# Antibody replacements against a Kocuria N-acetyltransferase

The target is an N-acetyltransferase from Kocuria: MTQNPEISLQHNAERNAIELFDGDQKIGEVDYLEAHTPDGAAAWNMVHTGVRPQHRNRGLASQLVRFAMETAREHDRKVIPSCPYIQVWLRKNPDYQDLTS

The starting antibody Fv, with heavy (HC) and light (LC) chains each numbered sequentially: VH: DVQLQESGPSLVKPSQTLSLTCSVTGDSITKGFWSWIRKFPGNRLEYMGYVKSEWGTYYNPSLKSRISITRDTSKNQYYLDLNSVTTEDTATYYCANMNYFYWGQGTLVTVSA VL: DIVLTQSPATLSVTPGNSVSLSCRASQSILNFLHWYQQKSHESPRLLIKFANTLHSGIPSRFSGSGSGTDFTLSINSVETEDFGMYFCQQNLQLPFTFGGGTKLEIK

All structures and binding outcomes here are computed predictions, not measurements.

## 1. HC Gly56Ala/LC Phe50Ile

Problem: With the starting design as the reference, is this candidate's predicted binding tighter, looser or the same?

Solution: Much looser. In the reference, HC Gly56 in CDR-H2 grazes target Glu29, and LC Phe50 in CDR-L2 has no consistent contact. The candidate cannot be placed reliably on the target. The CDR-H2 loop may need glycine's flexibility, but either replacement could be responsible.

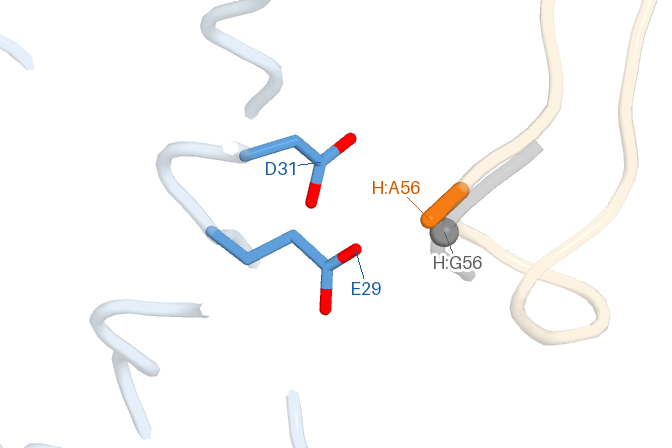
HC Gly56Ala near target Glu29 and Asp31, with the old side chain in gray, the new in orange and target residues in blue. Throughout, dashed lines are the polar contacts of just the one model drawn; the text follows the consensus of the predictions, so the two can differ.

## 2. HC Tyr50Leu

Problem: Is this candidate predicted to bind more tightly than the reference?

Solution: No, less tightly. HC Tyr50 in CDR-H2 hydrogen-bonds to Asp31 on a target strand. Leucine has no hydroxyl to offer that carboxylate, which probably explains the loss, although the candidate's binding geometry is uncertain.

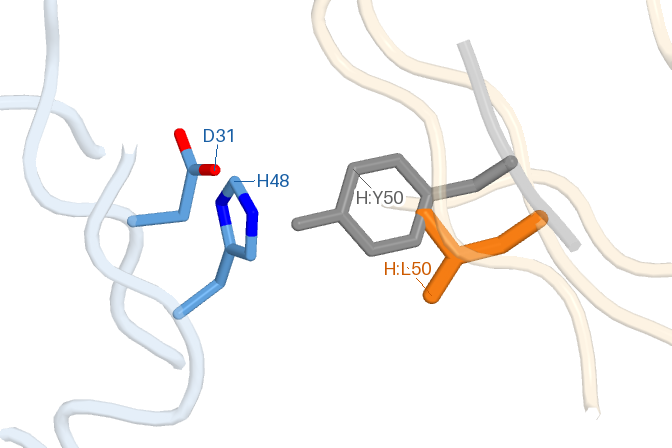
HC Tyr50Leu with target Asp31 and His48.

## 3. LC Asn91Asp

Problem: If this replacement goes in, is the modelled complex more or less stable?

Solution: Far less stable. LC Asn91 in CDR-L3 hydrogen-bonds through its backbone to target Asn45. Aspartate could in principle do the same, yet no dependable complex emerges. A plausible cause is the cost of burying a negative charge near hydrophobic target Leu33.

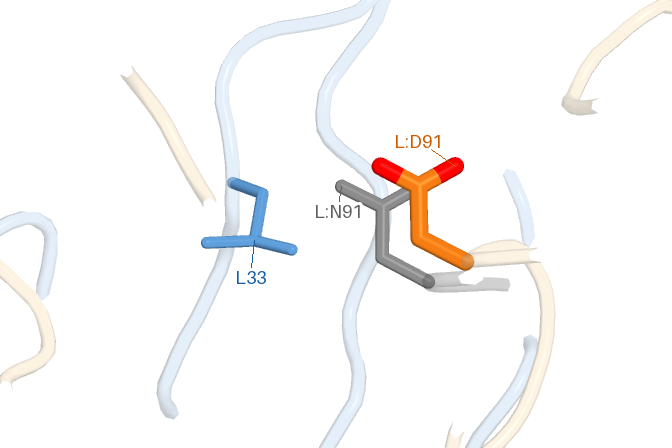
LC Asn91Asp with target Leu33.

## 4. LC Asn31Asp

Problem: Suppose we can afford only candidates with improved predicted binding. Does this one qualify?

Solution: It doesn't; predicted binding goes down. LC Asn31 in CDR-L1 lightly brushes target His36 and Thr37. Aspartate keeps the shape but exchanges a hydrogen-bond donor for a negative charge. That may suit this patch poorly, though the candidate's placement is too uncertain to tell.

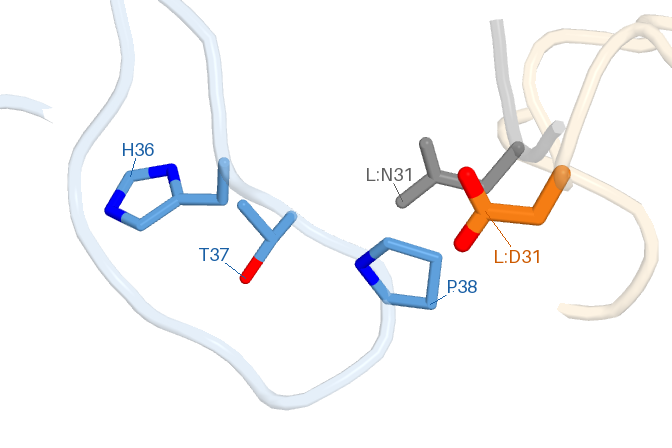
LC Asn31Asp with target His36, Thr37 and Pro38.

## 5. LC Leu92Asn

Problem: What is the verdict on predicted binding: tighter, looser or the same?

Solution: Much looser, with no trustworthy arrangement of the complex. The backbone of LC Leu92 in CDR-L3 hydrogen-bonds to target Asn45 and Ser82. Since asparagine retains those backbone atoms, leucine's hydrophobic side chain may be what holds the loop in position.

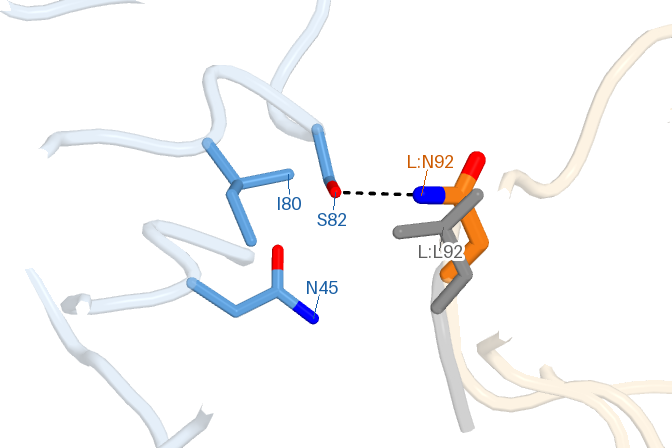
LC Leu92Asn with target Asn45, Ile80 and Ser82.

## 6. HC Trp55Val

Problem: Is this candidate expected to bind more tightly than the reference?

Solution: Yes, far more tightly. HC Trp55 in CDR-H2 rests against target Lys26 and Arg52 and hydrogen-bonds to the Lys26 backbone. Valine gives up that bond but still meets both residues, and also fits against target Ile27 and Gly28.

Nearby, HC Ser53 switches its hydrogen bond from target Lys26 to Glu29, and the HC Thr57 backbone gains one to target His48. The compact, branched side chain seems to let the loop settle along the target's strands. This candidate becomes the reference.

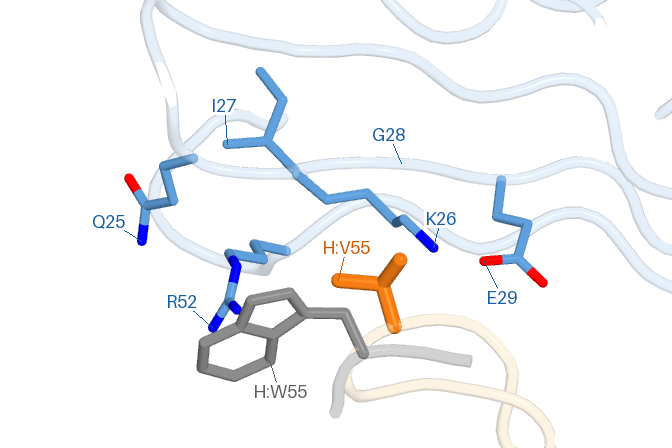
HC Trp55Val with target Lys26, Ile27, Gly28, Glu29 and Arg52.

## 7. HC Phe33Val

Problem: Does this replacement make the modelled complex more or less stable?

Solution: Far less stable. The ring of HC Phe33 in CDR-H1 covers target Asp31, Tyr32, Leu33 and Val47, whereas valine reaches only Leu33. Being hydrophobic is apparently not enough here: the side chain must be broad enough to span the strands.

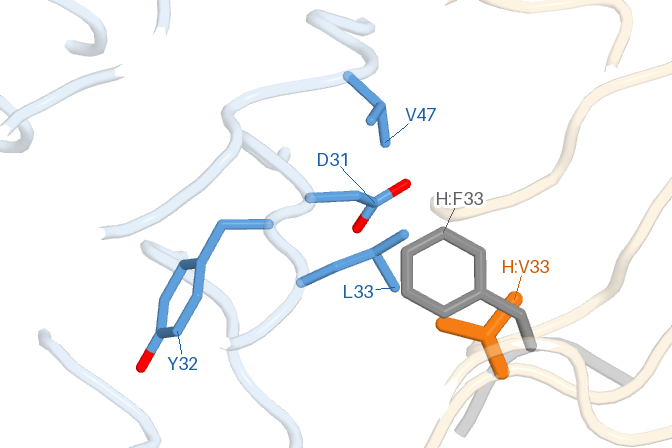
HC Phe33Val with target Asp31, Tyr32, Leu33 and Val47.

## 8. HC Trp34Arg

Problem: On a budget reserved for predicted improvements, does this candidate qualify?

Solution: It qualifies; predicted binding goes up. Neither residue at this CDR-H1 position keeps contact with the target, so the effect is presumably indirect. HC Asn99 and LC Asn91 come to lie against target Leu33, and LC Phe50 against target His36. Meanwhile, HC Lys52 loses its salt bridge to target Asp31 and its hydrogen bond to the target Asn16 backbone.

The contacts do not reveal why arginine causes this shift. The candidate becomes the reference, carrying HC Trp34Arg/Trp55Val.

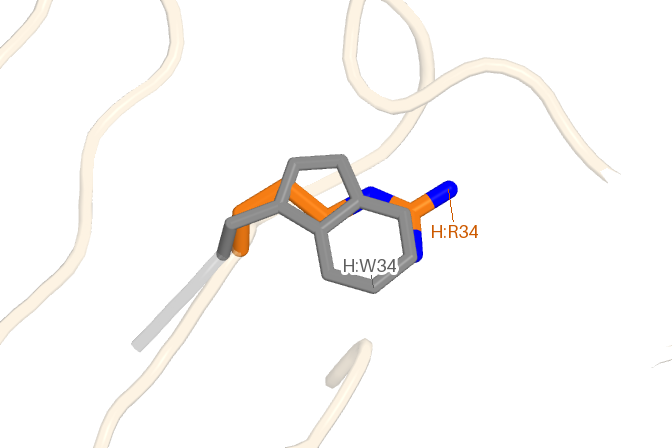
HC Trp34Arg, with no target residue close enough to be drawn.

## 9. LC Gln93Met

Problem: Is predicted binding tighter, looser or the same?

Solution: About the same. LC Gln93 in CDR-L3 only skims target Ser82, and methionine skims Ser82 and Gln87. Elsewhere, HC Glu54 loses a salt bridge to target Arg52. Neither side chain at LC 93 appears to contribute much, and the reference stays.

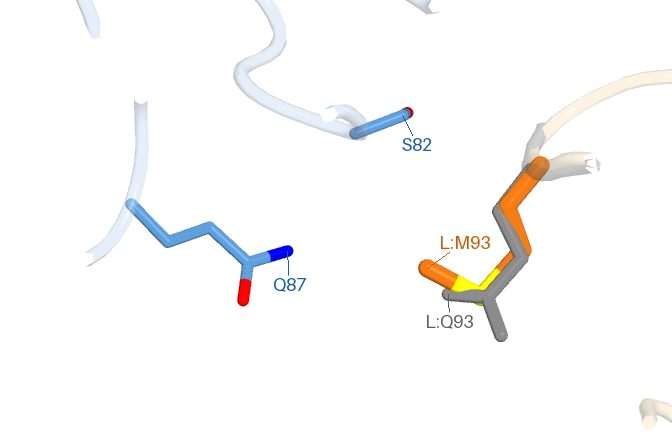
LC Gln93Met with target Ser82 and Gln87.

## 10. HC Ser53Tyr/LC Phe96Leu

Problem: Does this candidate bind more tightly than the reference in the prediction?

Solution: No, far less tightly. HC Ser53 hydrogen-bonds to target Glu29, while the bulkier tyrosine leans on target Arg15 instead. In CDR-L3, LC Phe96 sits against target Leu33, a contact the shorter leucine fails to keep. Either loss could matter.

HC Lys52 regains its bonds to target Asn16 and Asp31, and HC Asn99 adds one to the target Glu34 backbone, but these do not compensate.

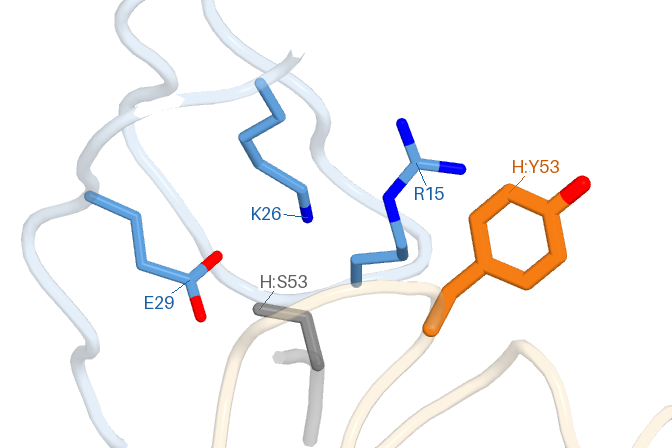
HC Ser53Tyr with target Arg15, Lys26 and Glu29.

## 11. HC Tyr50Ser/LC Gln93Asn

Problem: With both replacements in, is the modelled complex more or less stable?

Solution: Far less stable. HC Tyr50 both hydrogen-bonds to and presses against target Asp31. Serine has a hydroxyl but seems too short to deliver it, and HC Phe33 also slips off target Tyr32. LC Asn93 grazes target Ser82 just as glutamine does. Together with candidate 2, this suggests that losing tyrosine is the main cause, though the pair is not separated.

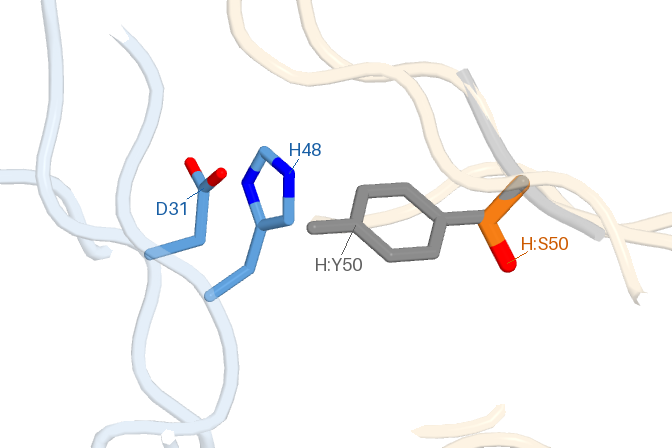
HC Tyr50Ser with target Asp31 and His48.

## 12. LC Thr53Lys

Problem: If only predicted gains earn a place, does this candidate qualify?

Solution: It doesn't; predicted binding is essentially flat. LC Thr53 in CDR-L2 brushes target His36, and lysine finds no lasting partner. HC Lys31 gains a salt bridge to target Glu14, while LC Asn31 and LC Phe50 lose contacts with target His36, and LC Phe96 with target Leu33. These changes may offset one another. The reference stays.

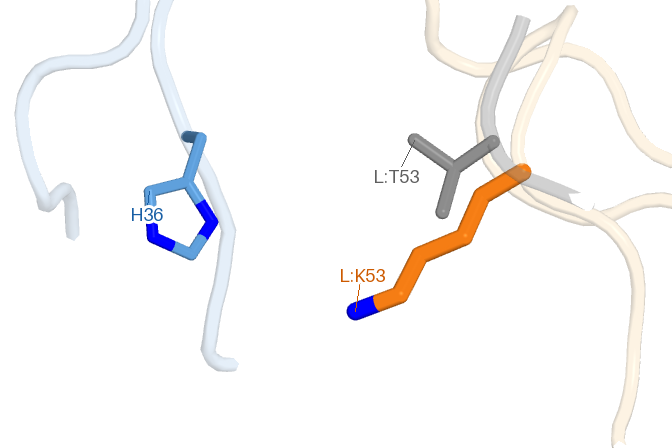
LC Thr53Lys with target His36.

## 13. HC Met98Phe/LC Phe96Arg

Problem: Tighter, looser or the same: what is the prediction for this pair?

Solution: Looser. HC Met98 in CDR-H3 lightly touches target Leu33, and phenylalanine loses that contact. At LC 96, arginine only grazes the same leucine that the ring lay against. HC Asn99 also disengages from target Leu33 and Asn16. A charged group is probably a poor cover for this hydrophobic spot, but neither replacement is tested alone.

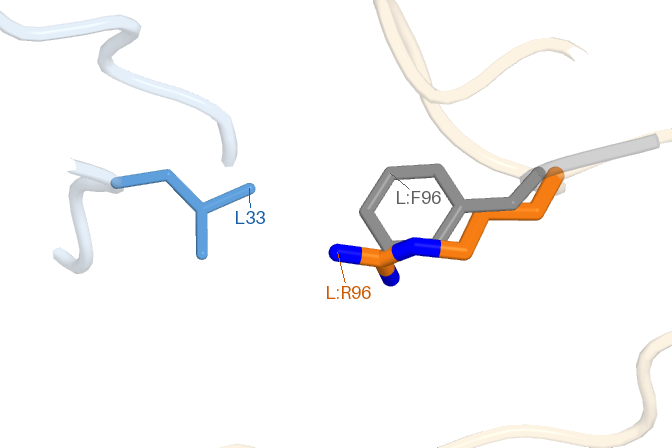
LC Phe96Arg with target Leu33.

## 14. HC Tyr50Leu/Tyr100Lys

Problem: Is this candidate predicted to hold the target more tightly than the reference does?

Solution: No, less tightly. HC Leu50 keeps none of tyrosine's contacts with target Asp31, and HC Lys100 in CDR-H3 drops a faint contact with target Asn16. The HC Lys52 salt bridge to target Asp31 returns, but HC Glu54, HC Asn99 and LC Asn31 lose polar contacts. The outcome matches candidate 2, so losing HC Tyr50 could be explanation enough.

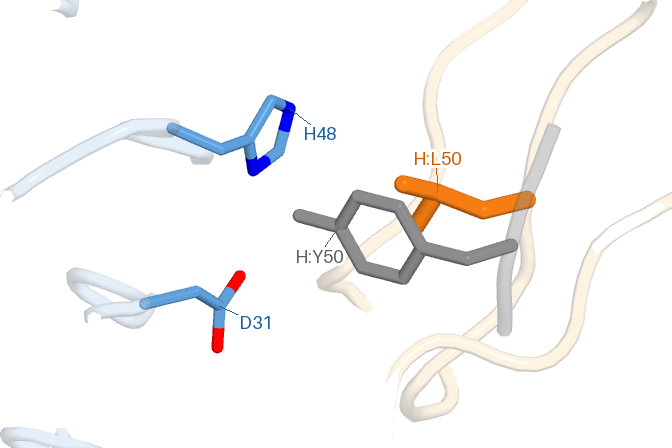
HC Tyr50Leu with target Asp31 and His48.

## 15. HC Thr57Ile/LC Phe32Leu

Problem: If these replacements go in, is the modelled complex more or less stable?

Solution: More stable. HC Ile57 keeps threonine's backbone hydrogen bond to target His48, and both side chains are beta-branched, which suits an extended backbone. In CDR-L1, LC Phe32 nestles against target Ala35, Asn45 and Ile80, whereas leucine touches them only lightly. The salt bridge between HC Glu54 and target Arg52 disappears.

These contacts do not explain the gain, and neither replacement can claim it alone. Both are carried into the new reference.

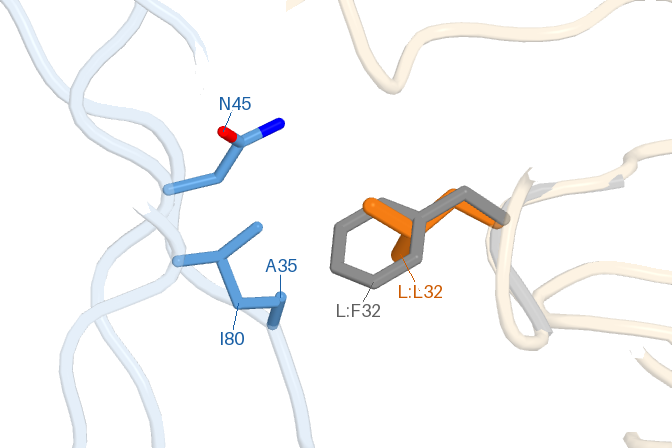
LC Phe32Leu with target Ala35, Asn45 and Ile80.

## 16. HC Gly56Phe/LC Leu32Tyr

Problem: We can pay only for better predicted binding. Does this candidate qualify?

Solution: It doesn't; predicted binding falls sharply. Where HC Gly56 merely skims target Glu29 and Asp31, phenylalanine lies along target Lys26 through Glu29. However, HC Val55 loses target Lys26 and Ile27, and HC Ser53 loses its hydrogen bond to target Glu29.

LC Tyr32 makes firmer contact than leucine with target Ala35, Asn45 and Ile80, and hydrogen-bonds to the target His36 backbone. Both new rings therefore add contacts, yet the design suffers. Displacement of CDR-H2 is a likely cause, consistent with candidate 1, though the LC replacement may contribute.

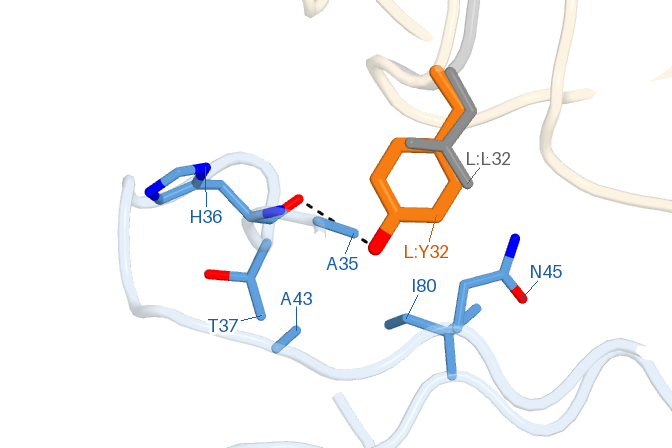
LC Leu32Tyr with target Ala35, His36, Asn45 and Ile80.

## What the predictions favor

The best design is candidate 15, which carries HC Trp34Arg/Trp55Val/Thr57Ile and LC Phe32Leu. Its interface is modelled with confidence, and it is predicted to bind far better than the starting design.

Its sequence: VH: DVQLQESGPSLVKPSQTLSLTCSVTGDSITKGFRSWIRKFPGNRLEYMGYVKSEVGIYYNPSLKSRISITRDTSKNQYYLDLNSVTTEDTATYYCANMNYFYWGQGTLVTVSA VL: DIVLTQSPATLSVTPGNSVSLSCRASQSILNLLHWYQQKSHESPRLLIKFANTLHSGIPSRFSGSGSGTDFTLSINSVETEDFGMYFCQQNLQLPFTFGGGTKLEIK

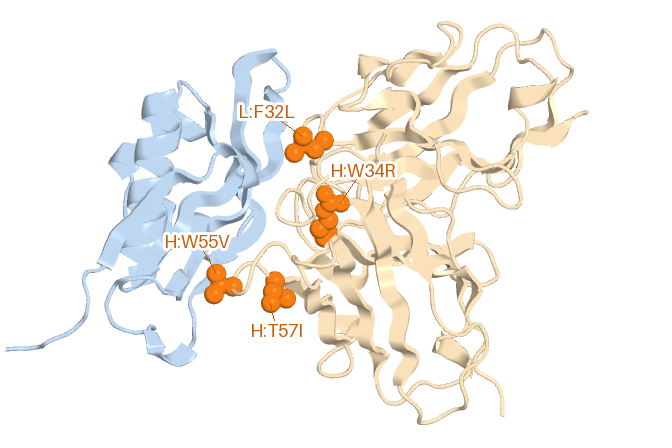
The whole final complex, with the target in pale blue, the binder in pale orange and side chains that differ from the start as orange spheres.

The predictions favor aromatic cover over the target's exposed strands: HC Phe33 across target Asp31, Tyr32, Leu33 and Val47, and probably LC Phe96 on target Leu33. Target Asp31 is best served by the long reach and hydroxyl of HC Tyr50.

Along target Lys26 through Glu29, they favor a compact CDR-H2, with valine at HC 55 and, less certainly, serine at HC 53 and glycine at HC 56. The HC 57 backbone bonds to target His48. In CDR-L3, neutral LC Asn91 and hydrophobic LC Leu92 are preferred where the backbone meets target Asn45 and Ser82. HC Arg34 helps indirectly, while HC Ile57 and LC Leu32 are supported only as a pair.

The predictions argue against aspartate at LC 31 or LC 91, smaller side chains at HC 33 or HC 50, and probably added bulk at HC 53 or HC 56. They also caution against chasing individual contacts: the HC Lys52 salt bridge to target Asp31 returns in several candidates with weaker predicted binding and is absent from the best.